# Reshaping a nanobody against a RidA family protein

The starting design is a nanobody that sits against helices and neighbouring loops of a RidA family protein, using its framework and all three binding loops (CDRs).

Target sequence: MSTTLRKIGGSARFSAIASHGGQVHLAGQVSQLKDGDIIAQSDDVFAKVDALLAEAGTDRGQIISVQVWLSDMGDYAGFNQAWDSWVSGIAPPTRVCVEARLAQPFYKVELLVIAAAPVEALAG

Starting nanobody: EVQLVESGGGLVQPGRSLTLSCAASGFFSSIKYVGWYRQAPGKQRELVAAIHGRRTNYADSVKGRFTISRDNAKNSIYLQMNSLRPEDTALYYCAAFPLRSLEMYWGQGTQVTVSS

Modelled complex:
Amino acid sequence: MSTTLRKIGGSARFSAIASHGGQVHLAGQVSQLKDGDIIAQSDDVFAKVDALLAEAGTDRGQIISVQVWLSDMGDYAGFNQAWDSWVSGIAPPTRVCVEARLAQPFYKVELLVIAAAPVEALAG
Amino acid sequence: EVQLVESGGGLVQPGRSLTLSCAASGFFSSIKYVGWYRQAPGKQRELVAAIHGRRTNYADSVKGRFTISRDNAKNSIYLQMNSLRPEDTALYYCAAFPLRSLEMYWGQGTQVTVSS
């Protein structure tokens, strides 16, 4: 396992990706689709997570855990509809899903993802 | 800011081929993640193909039939779709994801209809 801490992307405030010890940690992901419903925002967030995992040299099949925040638990069923499609064909990660007031009022969902990284991705 | 405009959609018969193009503006050359997504009527938007750095990723349903490519000189992303099937009918979206902004940019979509 690589012992090198790597941080890529993001802003002066936070990194988009951090990797260490065989794990990849992504910054929390939200959707900027202000008029999107829970399915549209979830699909957007899933696409962003997939892109970040690919940048880190891994994929959704390697996700260890996901923390989900919904701004309204009334969206739980719609979120699960999008989630079930996204994890179709893989062994799903561990997951927690709770309600929270998110940083902007139009955010309906936020994901915090931790994934495993292959040895080759850790070298990069 | 990145703007994306898809073209090349249309009506085609099953078994035929079609090439989609996506013209990008803005900071295209610095964006490592680009891709094609699609949304069929009554279905959720799904990844079709993506380029990330030196890697490509394809949905299982299109592997061996579709090829994504990128031309930085022309600020363009392409999707070559061979052996089209009725279930490939969808609105196809081009996407780009710059790591600096952490915002996915989407085009307006181009319709592909595969029907006799």

Numbering runs sequentially along each chain, not by an antibody scheme. The binder's Phe97, in CDR3, rests on target Lys48, Ala51 and Leu52. CDR1 and CDR2 meet target Glu55, while framework residues Tyr37 and Trp106 cover target Ala47.

All structures and binding effects here are inferred by computation, not observed. Each mutant is made from the best design so far, the baseline, and compared with it.

## 1. F97I

Problem: What does F97I do in CDR3?

Solution: The mutant is predicted to bind more weakly. It has no reliable pose, but isoleucine may cover target Lys48, Ala51 and Leu52 less well than a flat ring.

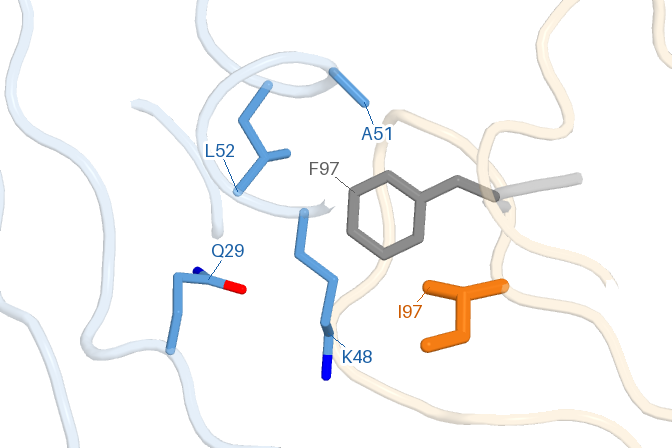
F97I, with the old side chain gray, the new one orange, and target Gln29, Lys48, Ala51 and Leu52 blue. Dashes in these pictures mark polar contacts in a single prediction; the text follows the consensus of the predictions, so the two can differ.

## 2. K32R

Problem: How does K32R fare in CDR1?

Solution: Predicted binding is tighter, making this the baseline. Arginine keeps lysine's salt bridge to target Glu55 and also packs against it, probably helped by its broader charged group.

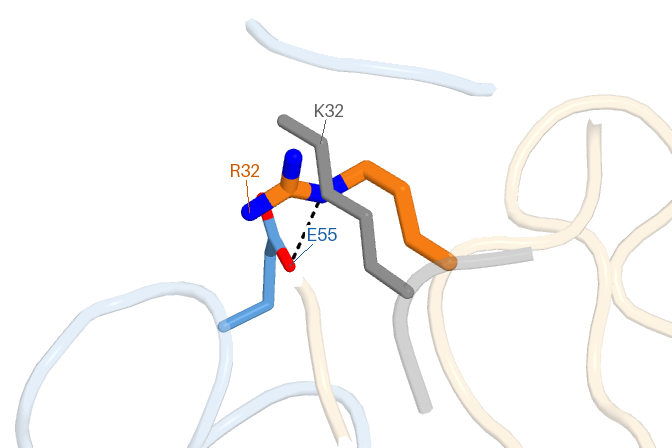
K32R beside target Glu55.

## 3. F97K+E103Q

Problem: What follows from F97K+E103Q in CDR3?

Solution: The pair is predicted to bind far more weakly, and cannot be placed with confidence. Lysine would bring positive charge to a nonpolar patch beside target Lys48, though the change at 103, facing target Gln32, may contribute.

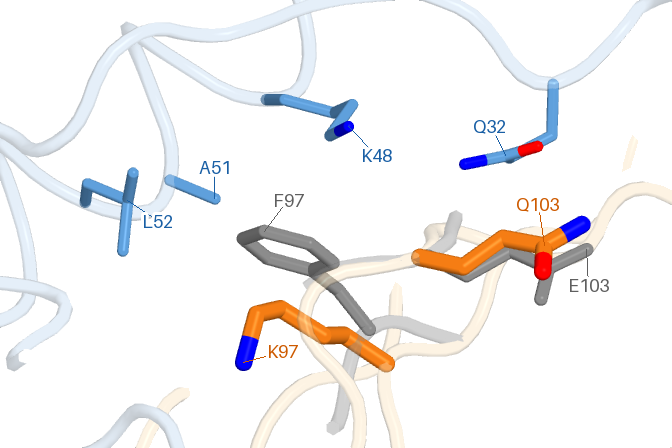
F97K+E103Q laid onto the baseline's pose, near target Gln32, Lys48, Ala51 and Leu52.

## 4. R100S+E103I

Problem: How does CDR3 respond to R100S+E103I?

Solution: This mutant is predicted to bind far more tightly and becomes the baseline. Serine, like arginine, only grazes target Gly10 and Ser11. Isoleucine takes over glutamate's packing on target Gln32, perhaps sparing the cost of partly burying a charge. Neither substitution can be credited alone.

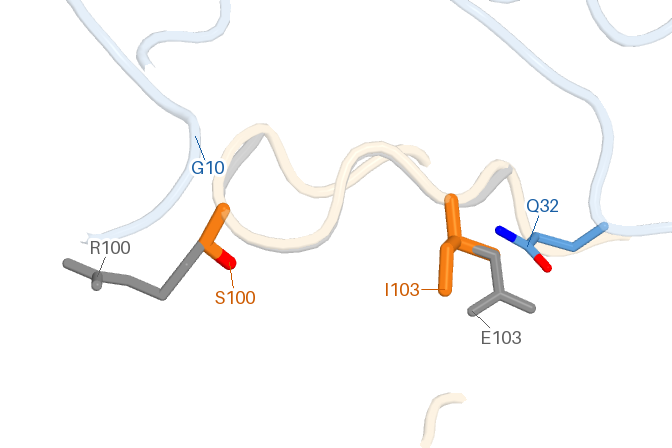
R100S+E103I near target Gly10 and Gln32.

## 5. R32K+S100Y

Problem: What happens with R32K+S100Y, in CDR1 and CDR3?

Solution: Much weaker binding is predicted. Lysine retains the salt bridge to target Glu55 but loses the packing, and tyrosine merely brushes target Gly10. Undoing K32R probably explains part of the loss.

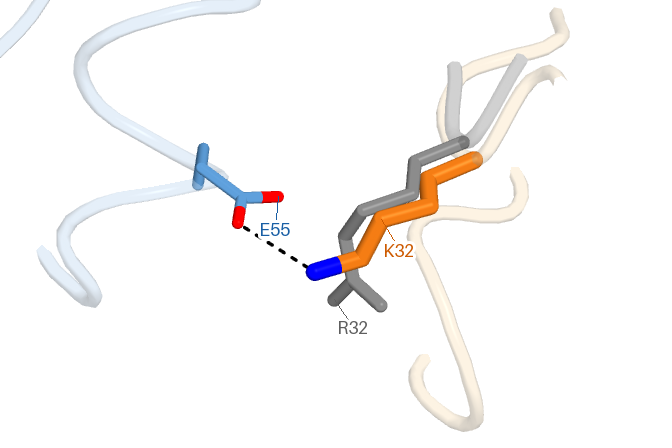
R32K beside target Glu55.

## 6. F97L

Problem: What is the effect of F97L?

Solution: It is predicted to bind more weakly. Leucine still meets target Lys48 and Leu52 but misses Ala51, suggesting that shape matters here as well as hydrophobicity.

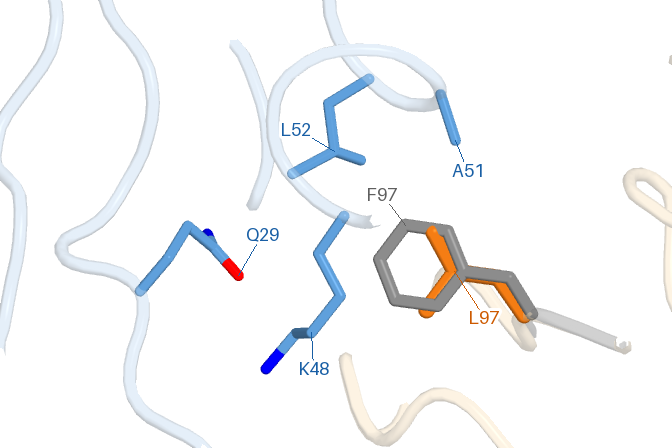
F97L near target Gln29, Lys48, Ala51 and Leu52.

## 7. R55K+S100E

Problem: How does R55K+S100E, in CDR2 and CDR3, compare?

Solution: Predicted binding is about the same, and the baseline stays. Neither side chain at binder position 55 holds a steady contact. Glutamate at 100 skims target Gly10 and Ser11 as serine does, so its charge may stay in water.

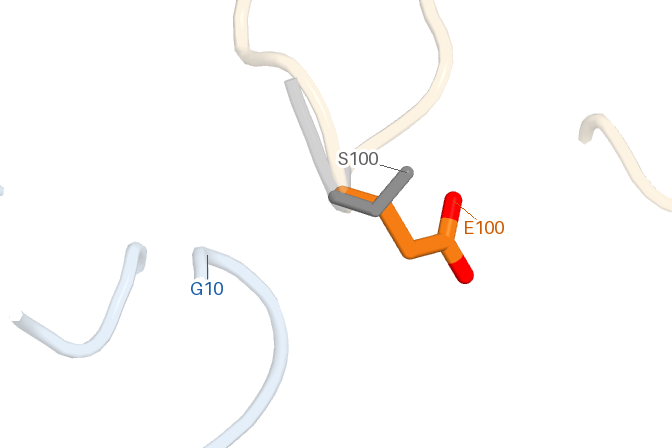
S100E near target Gly10.

## 8. Y33F+L99N

Problem: What comes of Y33F+L99N, in CDR1 and CDR3?

Solution: The mutant is predicted to bind far more weakly. Phenylalanine keeps tyrosine's contact with target Ala51. Asparagine, however, loses leucine's packing on target Glu55 and its backbone hydrogen bond to Gly10. That makes L99N the likelier cause, although it is not tested alone.

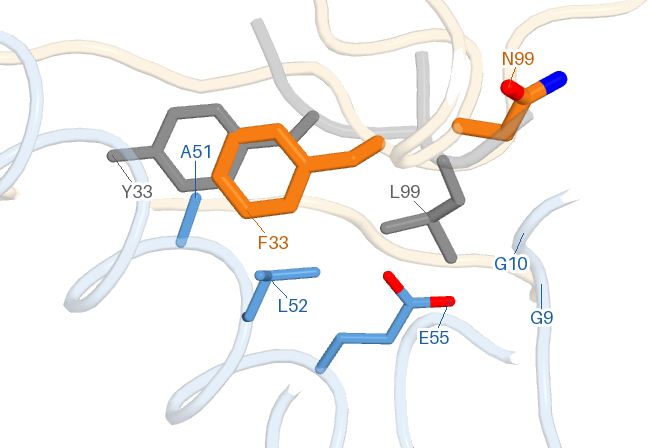
Y33F+L99N near target Gly10, Ala51 and Glu55.

## 9. F97M+M104I

Problem: What does F97M+M104I do in CDR3?

Solution: Binding is predicted to be far weaker, and no dependable pose emerges. In the baseline, Met104 lies on target Ala47 and shares target Lys48 with Phe97. Reshaping both side chains may spoil the fit along this helix.

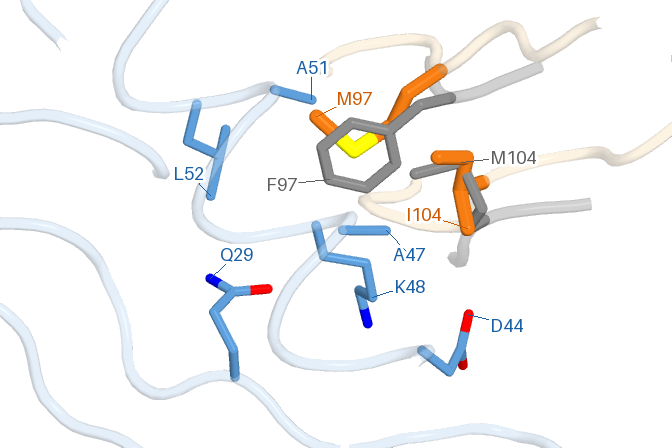
F97M+M104I near target Ala47, Lys48, Ala51 and Leu52.

## 10. H52V

Problem: How does H52V fare in CDR2?

Solution: It is predicted to bind more tightly and is carried forward. The baseline's histidine packs only on target Ala54, whereas valine also meets Glu55. Binder Arg55 gains a hydrogen bond to the backbone of target Ala54, so the smaller side chain may let the loop settle closer.

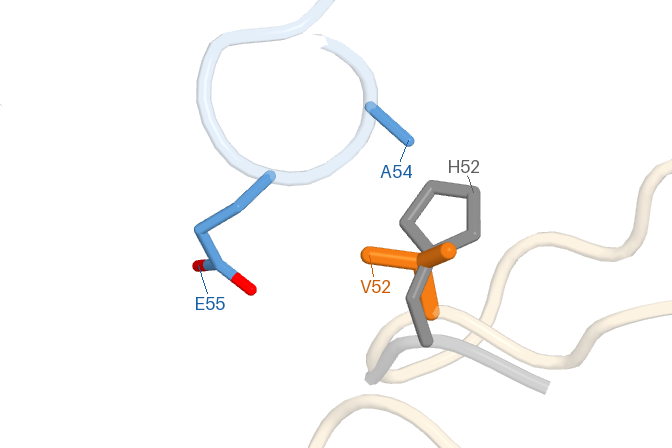
H52V beside target Ala54 and Glu55.

## 11. R32N+F97M

Problem: What follows from R32N+F97M?

Solution: The pair is predicted to bind much more weakly. Neutral asparagine trades the salt bridge to target Glu55 for a hydrogen bond, a plausible cost. Methionine touches the same residues as phenylalanine, though its flexibility may add a penalty.

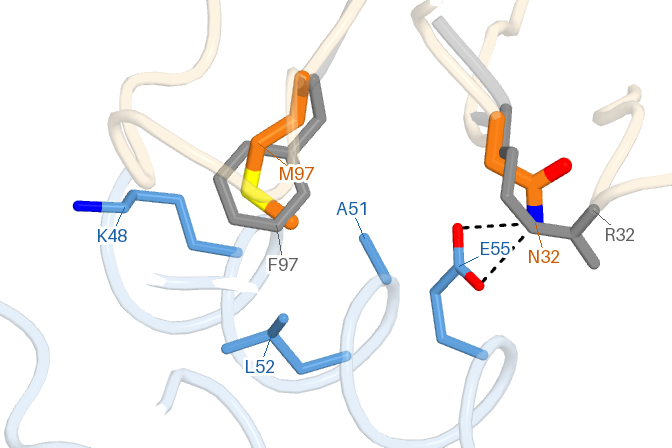
R32N+F97M near target Lys48, Ala51, Leu52 and Glu55.

## 12. V52Y+R55S

Problem: How does CDR2 respond to V52Y+R55S?

Solution: Weaker binding is predicted. Bulky tyrosine keeps contact with target Ala54 but loses Glu55, and serine lacks arginine's hydrogen bond to the target backbone. The contacts gained with H52V thus disappear, which may explain the result.

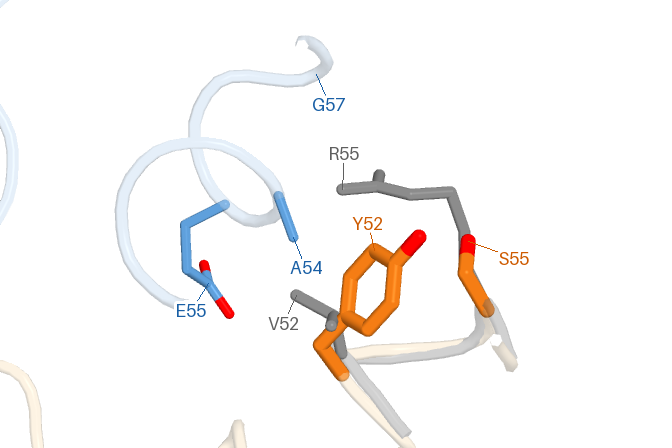
V52Y+R55S near target Ala54, Glu55 and Gly57.

## 13. F97Y+I103E

Problem: What happens with F97Y+I103E?

Solution: This mutant is predicted to bind far more weakly. The contacts do not explain it: tyrosine keeps the ring's packing and adds a hydrogen bond to target Gln29, while glutamate still meets target Gln32. Stripping water from either polar group could be costly.

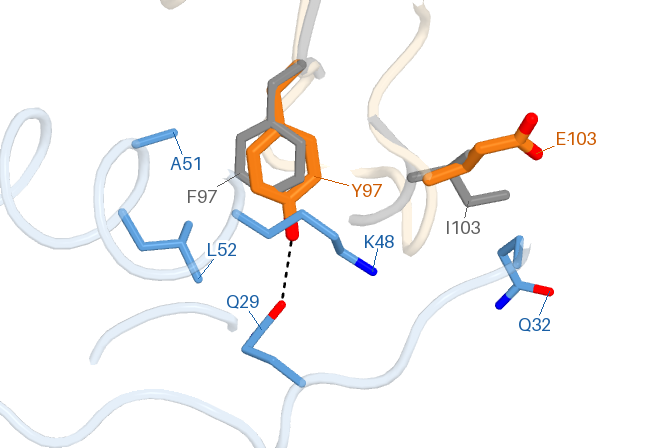
F97Y+I103E near target Gln29, Gln32, Lys48, Ala51 and Leu52.

## 14. M104Y

Problem: What is the effect of M104Y?

Solution: Predicted binding is much weaker. Tyrosine reaches target Ala51 as well as Ala47 and Lys48, but binder Tyr37 loses target Ala47, and binder Gln44 loses a hydrogen bond to target Asp43 and packing on Ala82. The rigid ring may wedge the framework away.

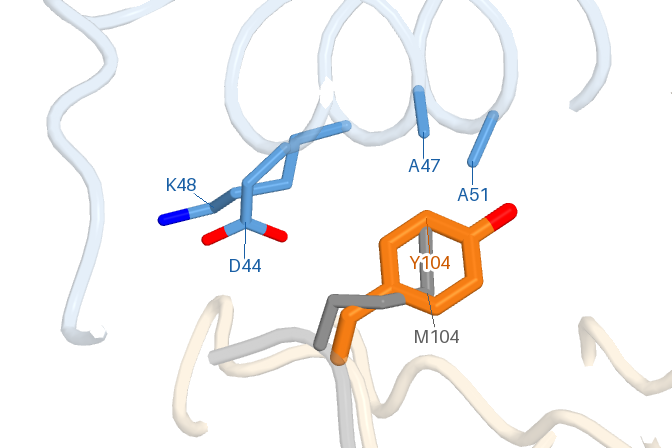
M104Y near target Asp44, Ala47, Lys48 and Ala51.

## 15. R54E+P98S

Problem: How does R54E+P98S, in CDR2 and CDR3, compare?

Solution: It is predicted to bind more tightly and becomes the baseline. Neither position steadily touches the target before or after, although binder Tyr33 gains packing on target Ala54. The effect is presumably indirect, through overall charge or loop shape.

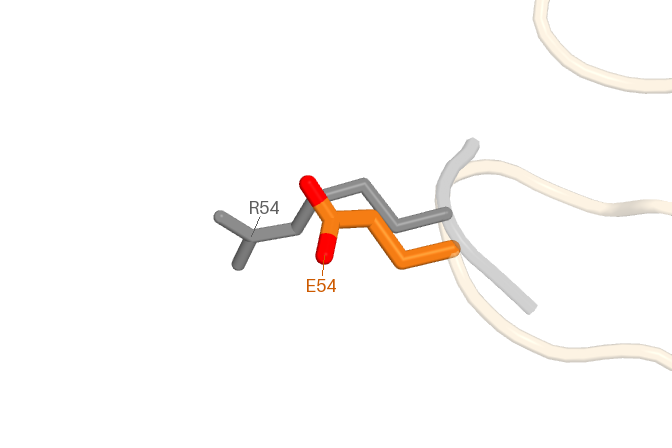
R54E, with no target residue close enough to draw.

## 16. Y33F+L102I

Problem: What comes of Y33F+L102I, in CDR1 and CDR3?

Solution: The mutant is predicted to bind more weakly. Phenylalanine still covers target Ala51 and Ala54. Isoleucine preserves the packing on target Ala16 and the backbone hydrogen bond to Lys48, and adds Gly10 and Phe14. These contacts leave the loss unexplained.

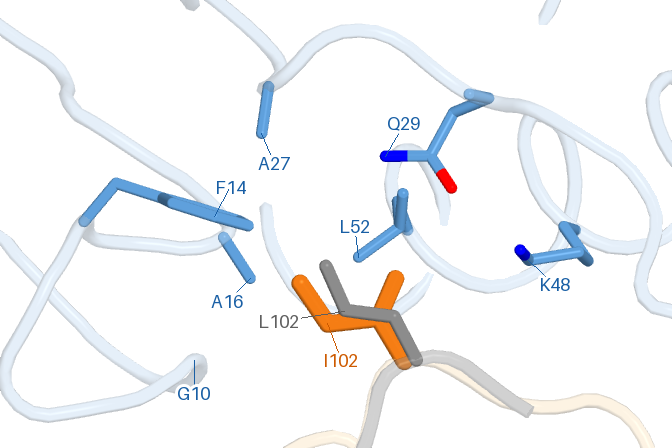
L102I near target Gly10, Phe14, Ala16 and Lys48.

## 17. F97E+S100L

Problem: What does F97E+S100L do?

Solution: Far weaker binding is predicted, and the pose is uncertain. Binder position 100 is peripheral, so the likelier cause is a charged glutamate replacing the ring on target Ala51 and Leu52.

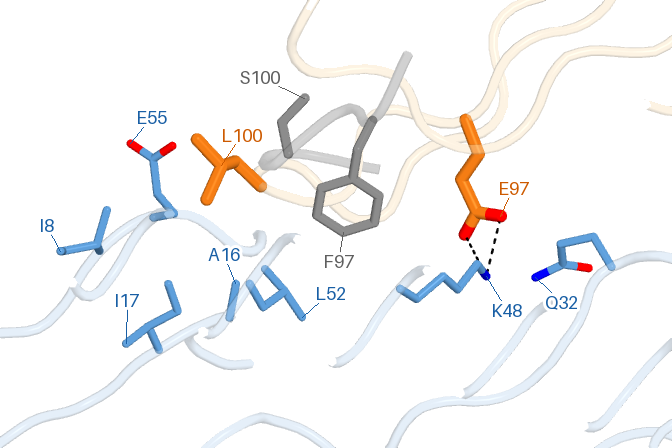
F97E+S100L with target Ile8, Ala16, Lys48, Leu52 and Glu55.

## 18. Y33R

Problem: How does Y33R fare in CDR1?

Solution: It is predicted to bind far more weakly. Arginine keeps target Ala51 but loses Ala54, and binder Gln44 loses contacts with target Asp43 and Ala82. A surface of alanine methyl groups probably suits a ring better than a flexible, charged chain.

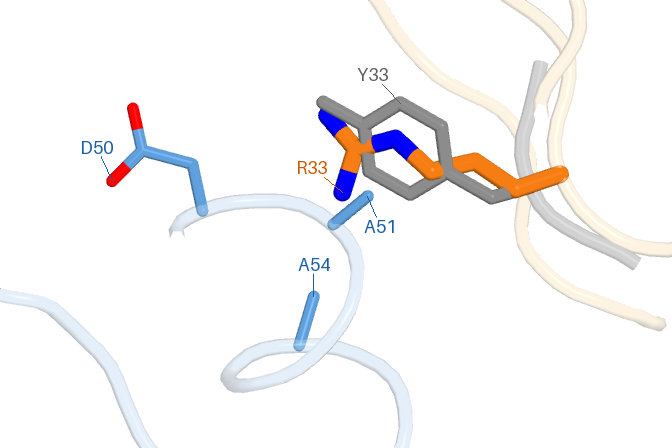
Y33R near target Asp50, Ala51 and Ala54.

## What the target wants

The best design is mutant 15, which carries K32R+H52V+R54E+P98S+R100S+E103I and is predicted to bind far more tightly than the start.

Final nanobody: EVQLVESGGGLVQPGRSLTLSCAASGFFSSIRYVGWYRQAPGKQRELVAAIVGERTNYADSVKGRFTISRDNAKNSIYLQMNSLRPEDTALYYCAAFSLSSLIMYWGQGTQVTVSS

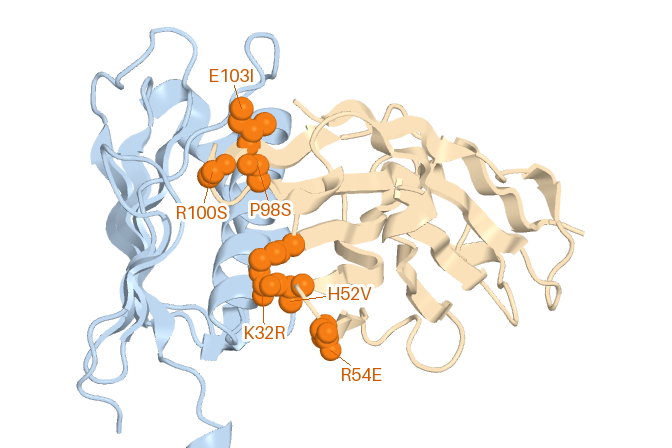
The final complex, with the target pale blue, the binder pale orange and the substituted side chains as orange spheres.

The predictions favor close, largely nonpolar packing along the target helix from Ala47 to Ala54: phenylalanine at binder position 97, methionine at 104, tyrosine at 33 and compact valine at 52, supported by framework Tyr37, Gln44 and Trp106. They favor arginine at 32 to pair with target Glu55, and leucines at 99 and 102, whose backbones bond to target Gly10 and Lys48. Isoleucine appears preferable to glutamate at 103, though this evidence, like that for 54, 98, 99, 100 and 102, comes from paired substitutions.

They argue against replacing binder Phe97, putting arginine at 33 or a bulky ring at 104, and giving up the salt bridge at 32 or the backbone bond at 99. An added contact does not by itself mean tighter predicted binding.